Editing a minibinder against an M48 family peptidase from Segatella copri

The binder covers a patch of strands and loops on the Segatella copri M48 family peptidase, rich in arginine and lysine, and reaches neighbouring helices that carry histidines and hydrophobic side chains. All structures and binding effects here are model predictions, so experiments could tell a different story.

Target sequence: MNKEIVGKVVLKYPHSLSEQTAIATILSDCDKEISSLEEKMNLKSGGFSIREMKTRWGSCNQRTHKLLFNLELAKKPQPCIEYVVVHELAHIVSKNHDTQFKAVLDKHLPLWEKYKNELNEFII

Starting binder, 90 residues: QSPYEVSQRNKNLLVKDAAKIVGRKLSKNEKIDAKNAFNEFVDDSPEEALRKIRKAGKEAGYSDKVVKEFHKKFLKYQKEMLKAGKRYIN

Predicted starting complex, target first:
Amino acid sequence: MNKEIVGKVVLKYPHSLSEQTAIATILSDCDKEISSLEEKMNLKSGGFSIREMKTRWGSCNQRTHKLLFNLELAKKPQPCIEYVVVHELAHIVSKNHDTQFKAVLDKHLPLWEKYKNELNEFII
Amino acid sequence: QSPYEVSQRNKNLLVKDAAKIVGRKLSKNEKIDAKNAFNEFVDDSPEEALRKIRKAGKEAGYSDKVVKEFHKKFLKYQKEMLKAGKRYIN
Repeated sequence: MNKEIVGKVVLKYPHSLSEQTAIATILSDCDKEISSLEEKMNLKSGGFSIREMKTRWGSCNQRTHKLLFNLELAKKPQPCIEYVVVHELAHIVSKNHDTQFKAVLDKHLPLWEKYKNELNEFII
Repeated sequence: QSPYEVSQRNKNLLVKDAAKIVGRKLSKNEKIDAKNAFNEFVDDSPEEALRKIRKAGKEAGYSDKVVKEFHKKFLKYQKEMLKAGKRYIN
């Protein structure tokens, strides 16, 4: 399977023009969402990448603060997407799910536990 | 155990194995790098993960022997993580 890199999105197969348009829309939406939340939370990530993943919705590199998001998030309700982005940005403040981490989530997305639970109900 | 708990356990075990492989206590950054490698490569094929681990290991100055042993342990924990079968958030 050939890999194709379209900006910050890593793809495993050739894409039609309609799929390329959808991918460009996903990338634009993610960039706007991440930038907006960085400003709101007064945090600076090390950038982001998007890829298909079987094991996770997202991650944050603890040395570079580069974020990684699952392409499948594009299919989820917007509040769940926002939760994953806020969650990974909060890891810039604390690497563990401790009191400090949760305080960041409580401040910036008070309903985060609701969206966490909704996201946990999805199956790959 | 939730997939998150499995992931945390596997990363901690991988760090312990890495210390045994290198034969000394790992620095804070080395522990972080081992966990980052797991997070970043767990969804790659075994072959792709090896290529990425070799690159990272060479840049960090590890011997080929250390890299190969680390990859062997990585594959063990990768297999266990994929058996969990659900996505989680770190």

Each trial edits the binder and is compared with the parent, the best design up to that point.

In trial 1, p.Asp43Ala with p.Leu82Met is expected to weaken binding greatly, and no reliable pose emerges. The parent's loop residue Asp43 hydrogen-bonds to target Lys54 and Thr55 and forms a salt bridge with Arg56, whereas Leu82, in helix 4, only grazes Thr55. Losing the carboxylate is the likelier cause, though the edits are not separated.

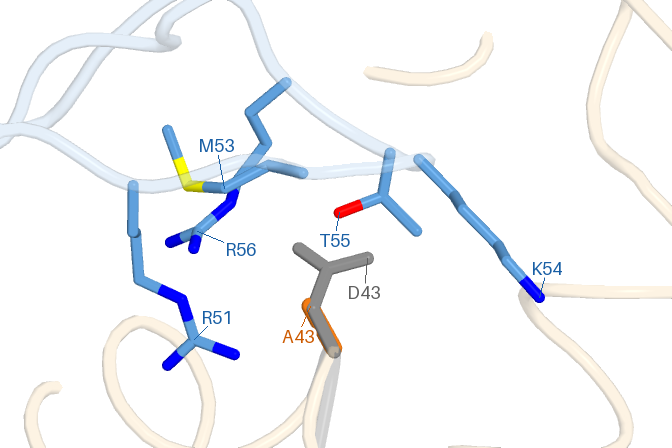
p.Asp43Ala laid onto the parent's pose near target Lys54, Thr55 and Arg56, with the old side chain gray, the new one orange and target residues blue. These views use one predicted model apiece and draw its polar contacts as dashes; the discussion ignores those that don't recur across predictions.

In trial 2, predicted binding by the p.Glu40Arg and p.Tyr88Asp variant trails the parent's, with no dependable pose. Glu40, in helix 2, hydrogen-bonds to target Asn61 in the parent, while Tyr88, in the C-terminal tail, pairs its backbone with target Thr55 and Trp57 and rests against Thr55 and Arg56. Removing that ring could hurt, as could adding positive charge near a basic surface.

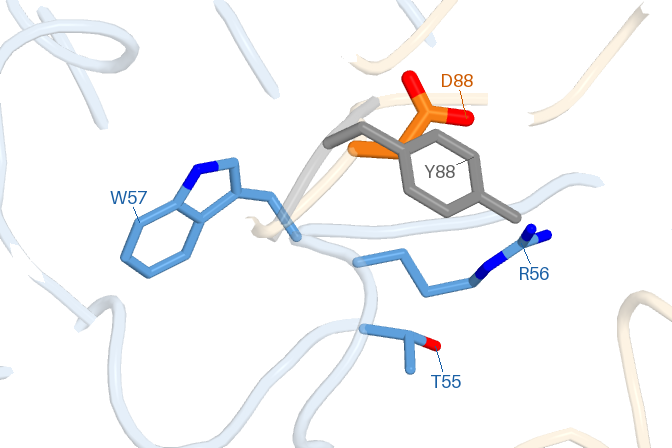
p.Tyr88Asp with target Thr55, Arg56 and Trp57.

In trial 3, with p.Asp44Thr and p.Arg87Tyr, modelled engagement with the target fades and the placement becomes uncertain. Threonine cannot reproduce the salt bridge from loop residue Asp44 to target Arg51. A rigid tyrosine may also fit poorly where the tail's flexible Arg87 lies along target Lys54 to Trp57.

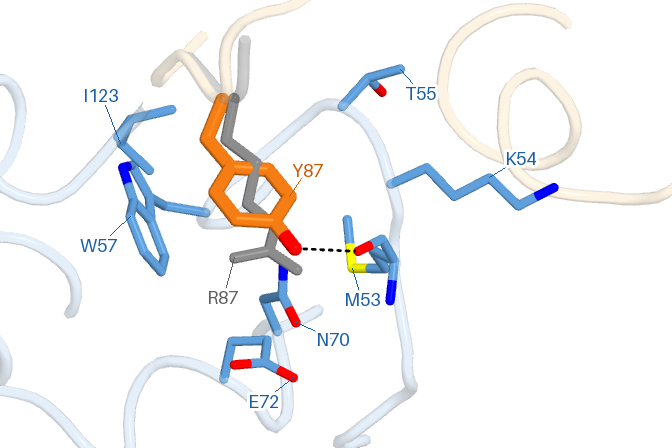
p.Arg87Tyr near target Lys54, Thr55 and Trp57.

In trial 4, p.Asn36Asp with p.Arg87Val is expected to improve binding. In helix 2, Asp36 trades the asparagine's hydrogen bond to target Asn61 for one to the Gln62 backbone. Val87 keeps the packing on target Thr55, Arg56 and Trp57 but gives up arginine's wider reach. Both edits reduce the binder's positive charge, which plausibly suits this basic patch, and both are carried forward.

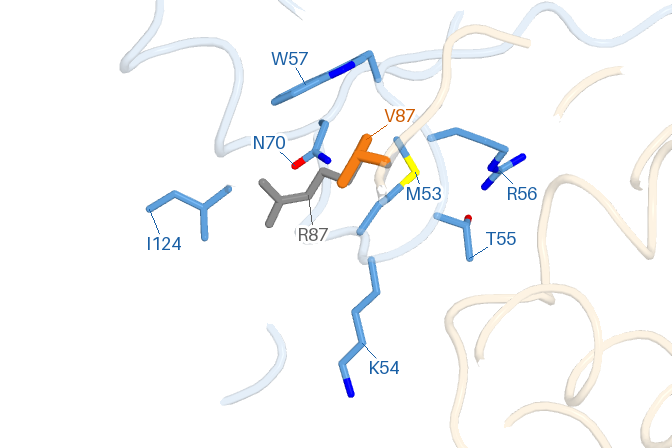
p.Arg87Val beside target Thr55, Arg56 and Trp57.

In trial 5, computed binding by the p.Ile32Tyr and p.Glu40Tyr variant resembles the parent's, so neither edit is kept. On helix 2, Tyr32 touches target Gln62 and Arg63 just as isoleucine does. Tyr40 retains the hydrogen bonds to target Arg51 and Asn61 and adds packing on Leu68. Binder Asp36 gains a salt bridge to target Arg63 but loses its bond to Gln62, so gains and losses may cancel.

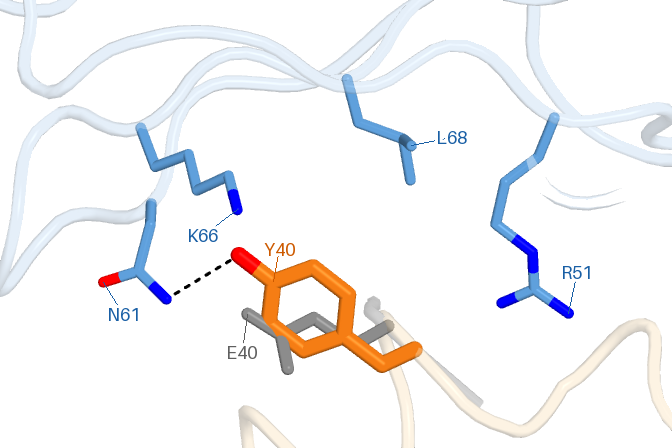
p.Glu40Tyr near target Arg51, Asn61 and Leu68.

In trial 6, the p.Asp33Asn and p.Asp44Gly variant's predicted engagement weakens. Asn33, in helix 2, reduces a salt bridge with target Arg63 to a hydrogen bond, and Gly44 abandons the salt bridges to target Lys3 and Arg51. Binder Glu48 picks up Lys3, but apparently that cannot make up for the missing acids.

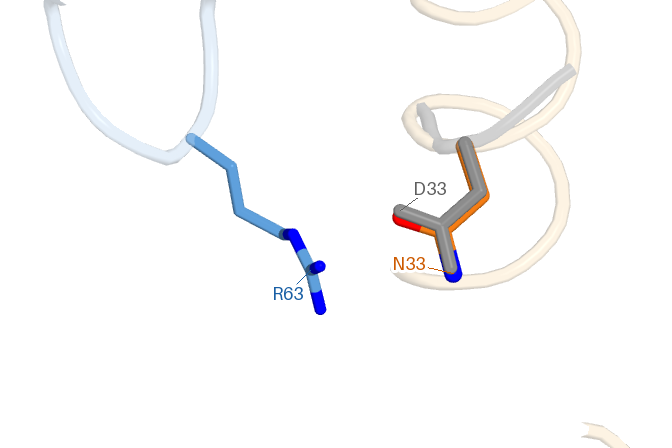
p.Asp33Asn facing target Arg63.

In trial 7, p.Glu40Tyr with p.Lys86Asn is expected to weaken binding sharply, leaving no trustworthy pose. The parent's Lys86, in the tail, hydrogen-bonds to the backbone of target Asn120, which a shorter asparagine may not reach. Since Tyr40 is tolerated in trial 5, suspicion falls on Asn86 or on the combination.

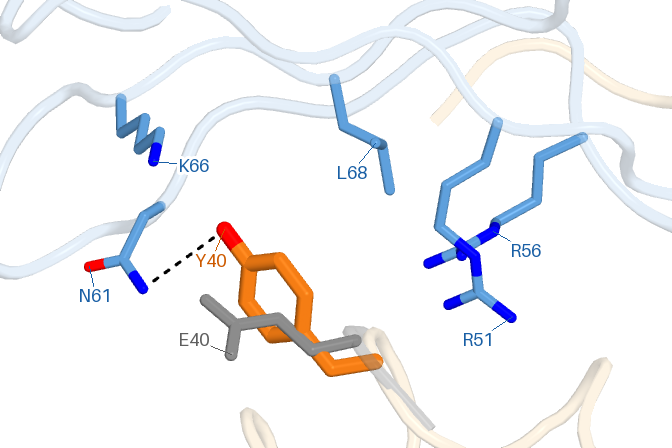
p.Glu40Tyr with target Arg51, Asn61 and Leu68.

In trial 8, modelled binding by the p.Leu82Phe and p.Ile89Leu variant falls behind the parent's. Phe82 keeps leucine's contact with target Thr55 but loses Lys54. In the tail, Leu89 adds target Trp57 to isoleucine's contacts with Tyr83, Val84 and His87, while binder Asn90 slips off target Arg56. These small shifts do not clearly explain the decline.

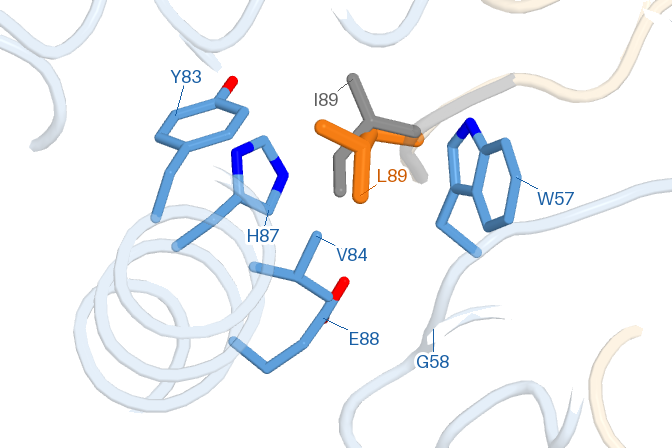
p.Ile89Leu among target Trp57, Tyr83, Val84 and His87.

In trial 9, with p.Ile89Phe and p.Asn90Ser, predicted engagement intensifies. Phe89 keeps target Tyr83, leaves Val84 and His87, and reaches Trp57, Lys116 and Leu119. The terminal Ser90 retains backbone hydrogen bonds to target His91 and His97, adds one to His87, and bonds to the Gly58 backbone. The ring probably fills the hydrophobic pocket better while the small serine lets the chain end settle. Both edits join the parent.

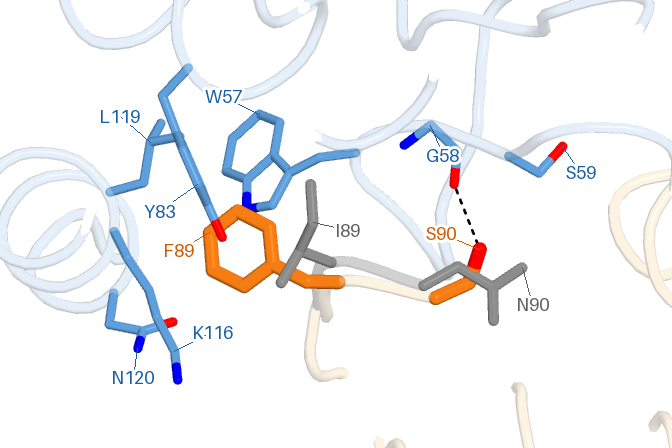
p.Ile89Phe and p.Asn90Ser near target Trp57, Gly58, Tyr83, Lys116 and Leu119.

In trial 10, p.Glu40Val with p.Asp43Asn is expected to weaken binding severely, and the binder has no convincing placement. Asparagine preserves Asp43's shape but cannot form its salt bridge to target Arg56, which hints that the charge matters. However, Val40 also removes an acid and is a poor helix former, so it may share the blame.

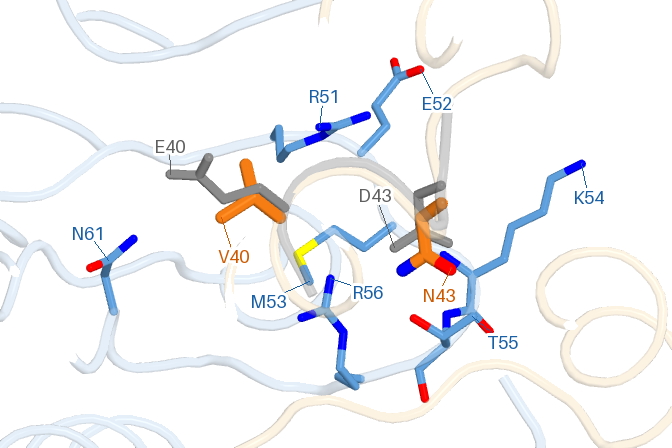
p.Glu40Val and p.Asp43Asn laid onto the parent's pose near target Arg51, Thr55 and Arg56.

In trial 11, computed binding by the p.Glu40Ile and p.Ser90Thr variant lags far behind the parent's, again without a reliable pose. Threonine's extra methyl could crowd the spot where Ser90 meets target Arg56 and Gly58. Alternatively, beta-branched Ile40 could disturb the helix whose backbone bonds to target Arg51.

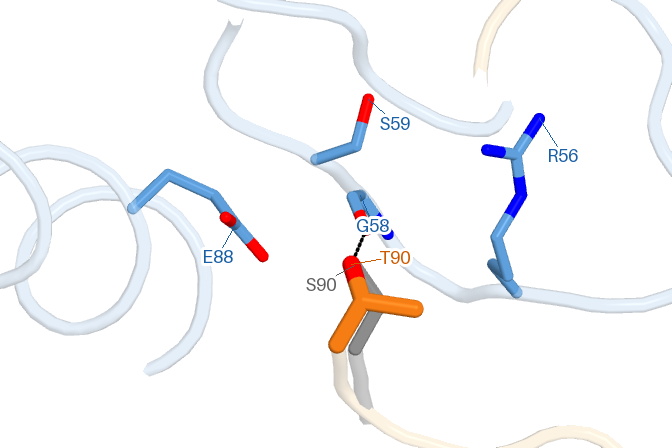
p.Ser90Thr beside target Arg56, Gly58 and Ser59.

In trial 12, the p.Ala34Val and p.Ala84Leu variant's modelled engagement strengthens, and both edits are kept. Neither position, in helices 2 and 4 respectively, touches the target steadily before or after, so the contacts offer no explanation. Better packing within the binder is one possibility.

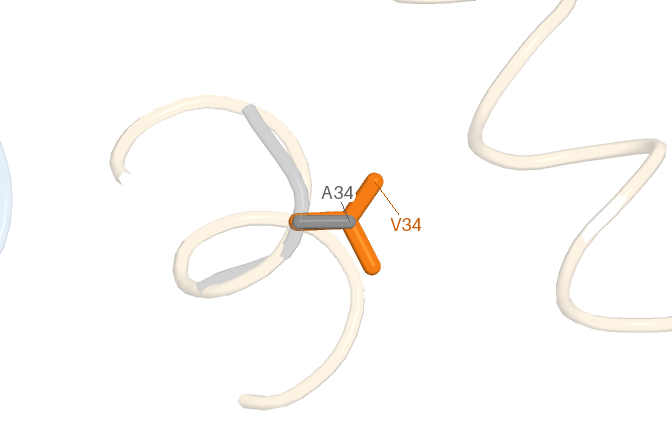
p.Ala34Val, with no target residue near enough to draw.

In trial 13, p.Asp33Ala with p.Val42Thr is expected to weaken binding greatly. Ala33 loses the salt bridge to target Arg63, and binder Asn29 lets go of that arginine too. Position 42, in helix 2, only brushes the target with either side chain, so the loosened hold on Arg63 is the more probable cause.

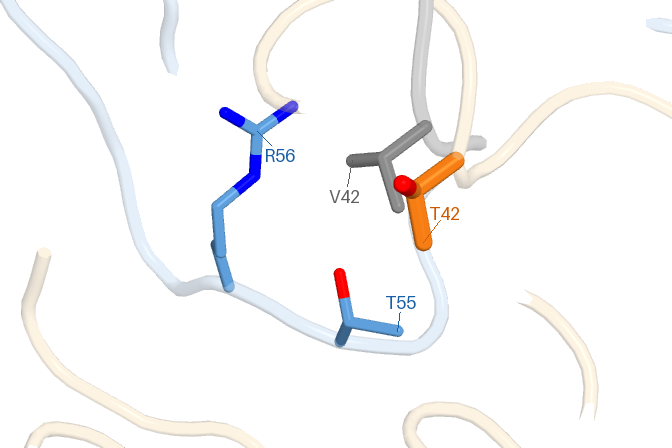
p.Val42Thr next to target Thr55 and Arg56.

In trial 14, predicted binding by the p.Phe89Ile and p.Ser90Asn variant trails the parent's. Ile89 returns to target Val84 and His87 at the expense of Trp57, Lys116 and Leu119, and Asn90 loses the hydrogen bonds to target Gly58 and His87. The reversal supports trial 9 without dividing the credit.

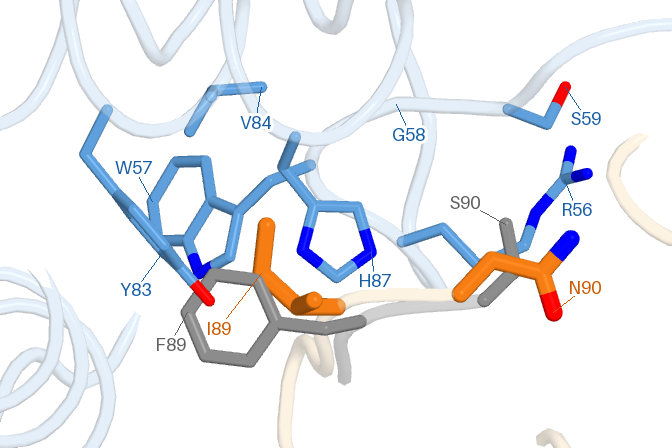
p.Phe89Ile and p.Ser90Asn near target Trp57, Gly58, Tyr83 and His87.

In trial 15, with p.Tyr4Lys and p.Asp36Ser, computed engagement drops steeply. In helix 1, Lys4 still touches target His97 but lacks tyrosine's hydrogen bond to its backbone. Ser36 loses aspartate's hold on target Asn61, Gln62 and Arg63, and binder Ile32 comes off Arg63. Either site could be responsible.

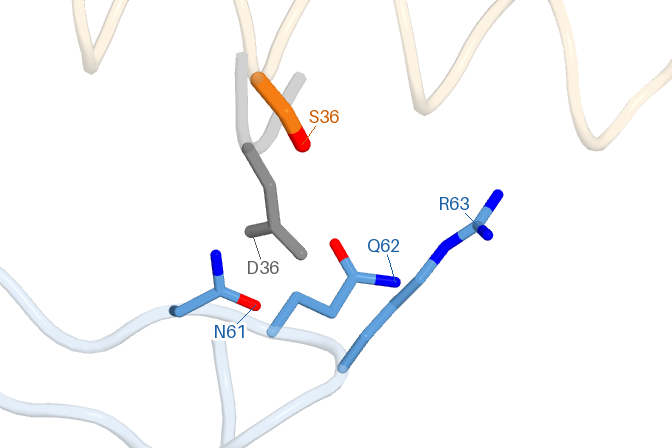
p.Asp36Ser facing target Asn61, Gln62 and Arg63.

In trial 16, p.Asp36Val with p.Lys52Ser is expected to leave binding about as is, and the parent stays. Val36 packs against target Asn61 but gives up the hydrogen bonds to Gln62 and Arg63. Ser52, in helix 3, removes a positive charge close to target Lys3 and Arg51. Relieved repulsion may offset the lost bonds, or neither change may matter much.

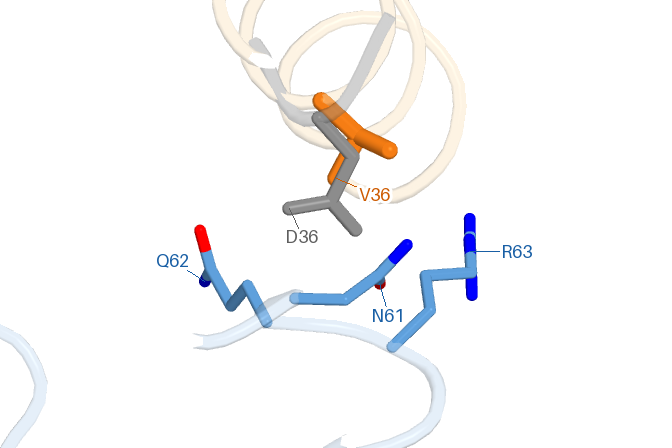
p.Asp36Val with target Asn61, Gln62 and Arg63.

In trial 17, modelled binding by the p.Lys86Val and p.Phe89Ile variant falls short of the parent's. Position 86 is only marginally in contact with either side chain here. Ile89 again loses target Trp57, Lys116 and Leu119, and binder Ser90 loses its bond to target His87, suggesting that the ring helps seat the chain end.

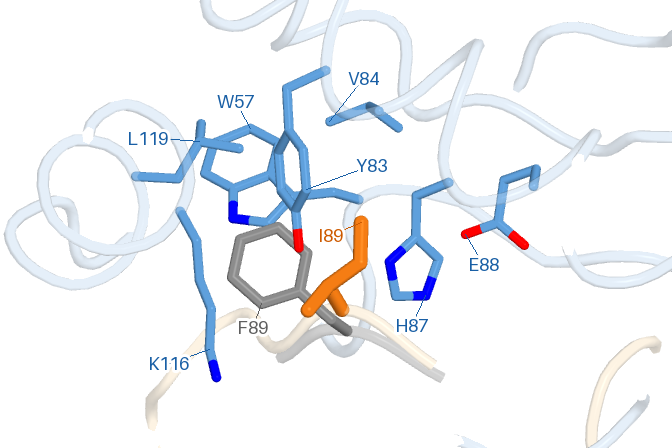
p.Phe89Ile among target Trp57, Tyr83, His87, Lys116 and Leu119.

The best design overall comes from trial 12 and carries p.Ala34Val, p.Asn36Asp, p.Ala84Leu, p.Arg87Val, p.Ile89Phe and p.Asn90Ser. It is predicted to bind far better than the start, with a confidently modelled interface.

Final sequence: QSPYEVSQRNKNLLVKDAAKIVGRKLSKNEKIDVKDAFNEFVDDSPEEALRKIRKAGKEAGYSDKVVKEFHKKFLKYQKEMLKLGKVYFS

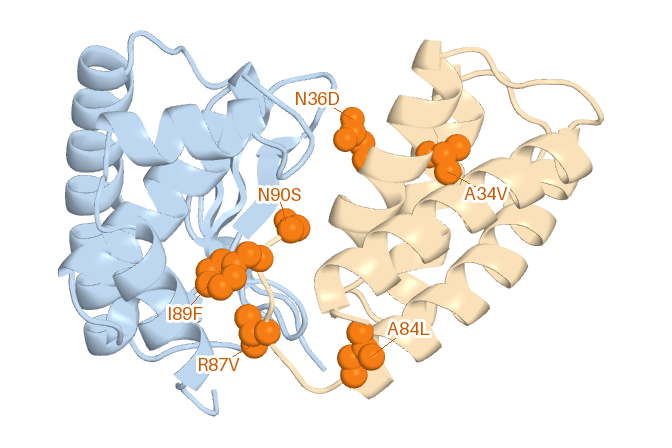
The final complex, target pale blue and binder pale orange, with side chains that differ from the start as orange spheres.

With the caveat that every edit comes paired with another, the predictions favor acids opposite the target's basic residues: binder Asp33 for Arg63, Asp43 for Arg56 and its loop, and Asp44 for Lys3 and Arg51. Binder Asp36 suits the target's Asn61 to Arg63 stretch, though valine passes when paired with Ser52. In the binder's tail, they favor compact Val87, Tyr88 along target Thr55 to Trp57, aromatic Phe89 in the pocket by target Trp57, Tyr83 and Leu119, and small Ser90 near the target's histidines. Binder Tyr4 is worth keeping against target His97, as are Val34 and Leu84 away from the interface. The predictions argue against neutralising binder position 33, 43 or 44, replacing the ring at 89 with an aliphatic side chain, or enlarging residue 90, and they suggest caution with arginine or beta-branched residues at 40.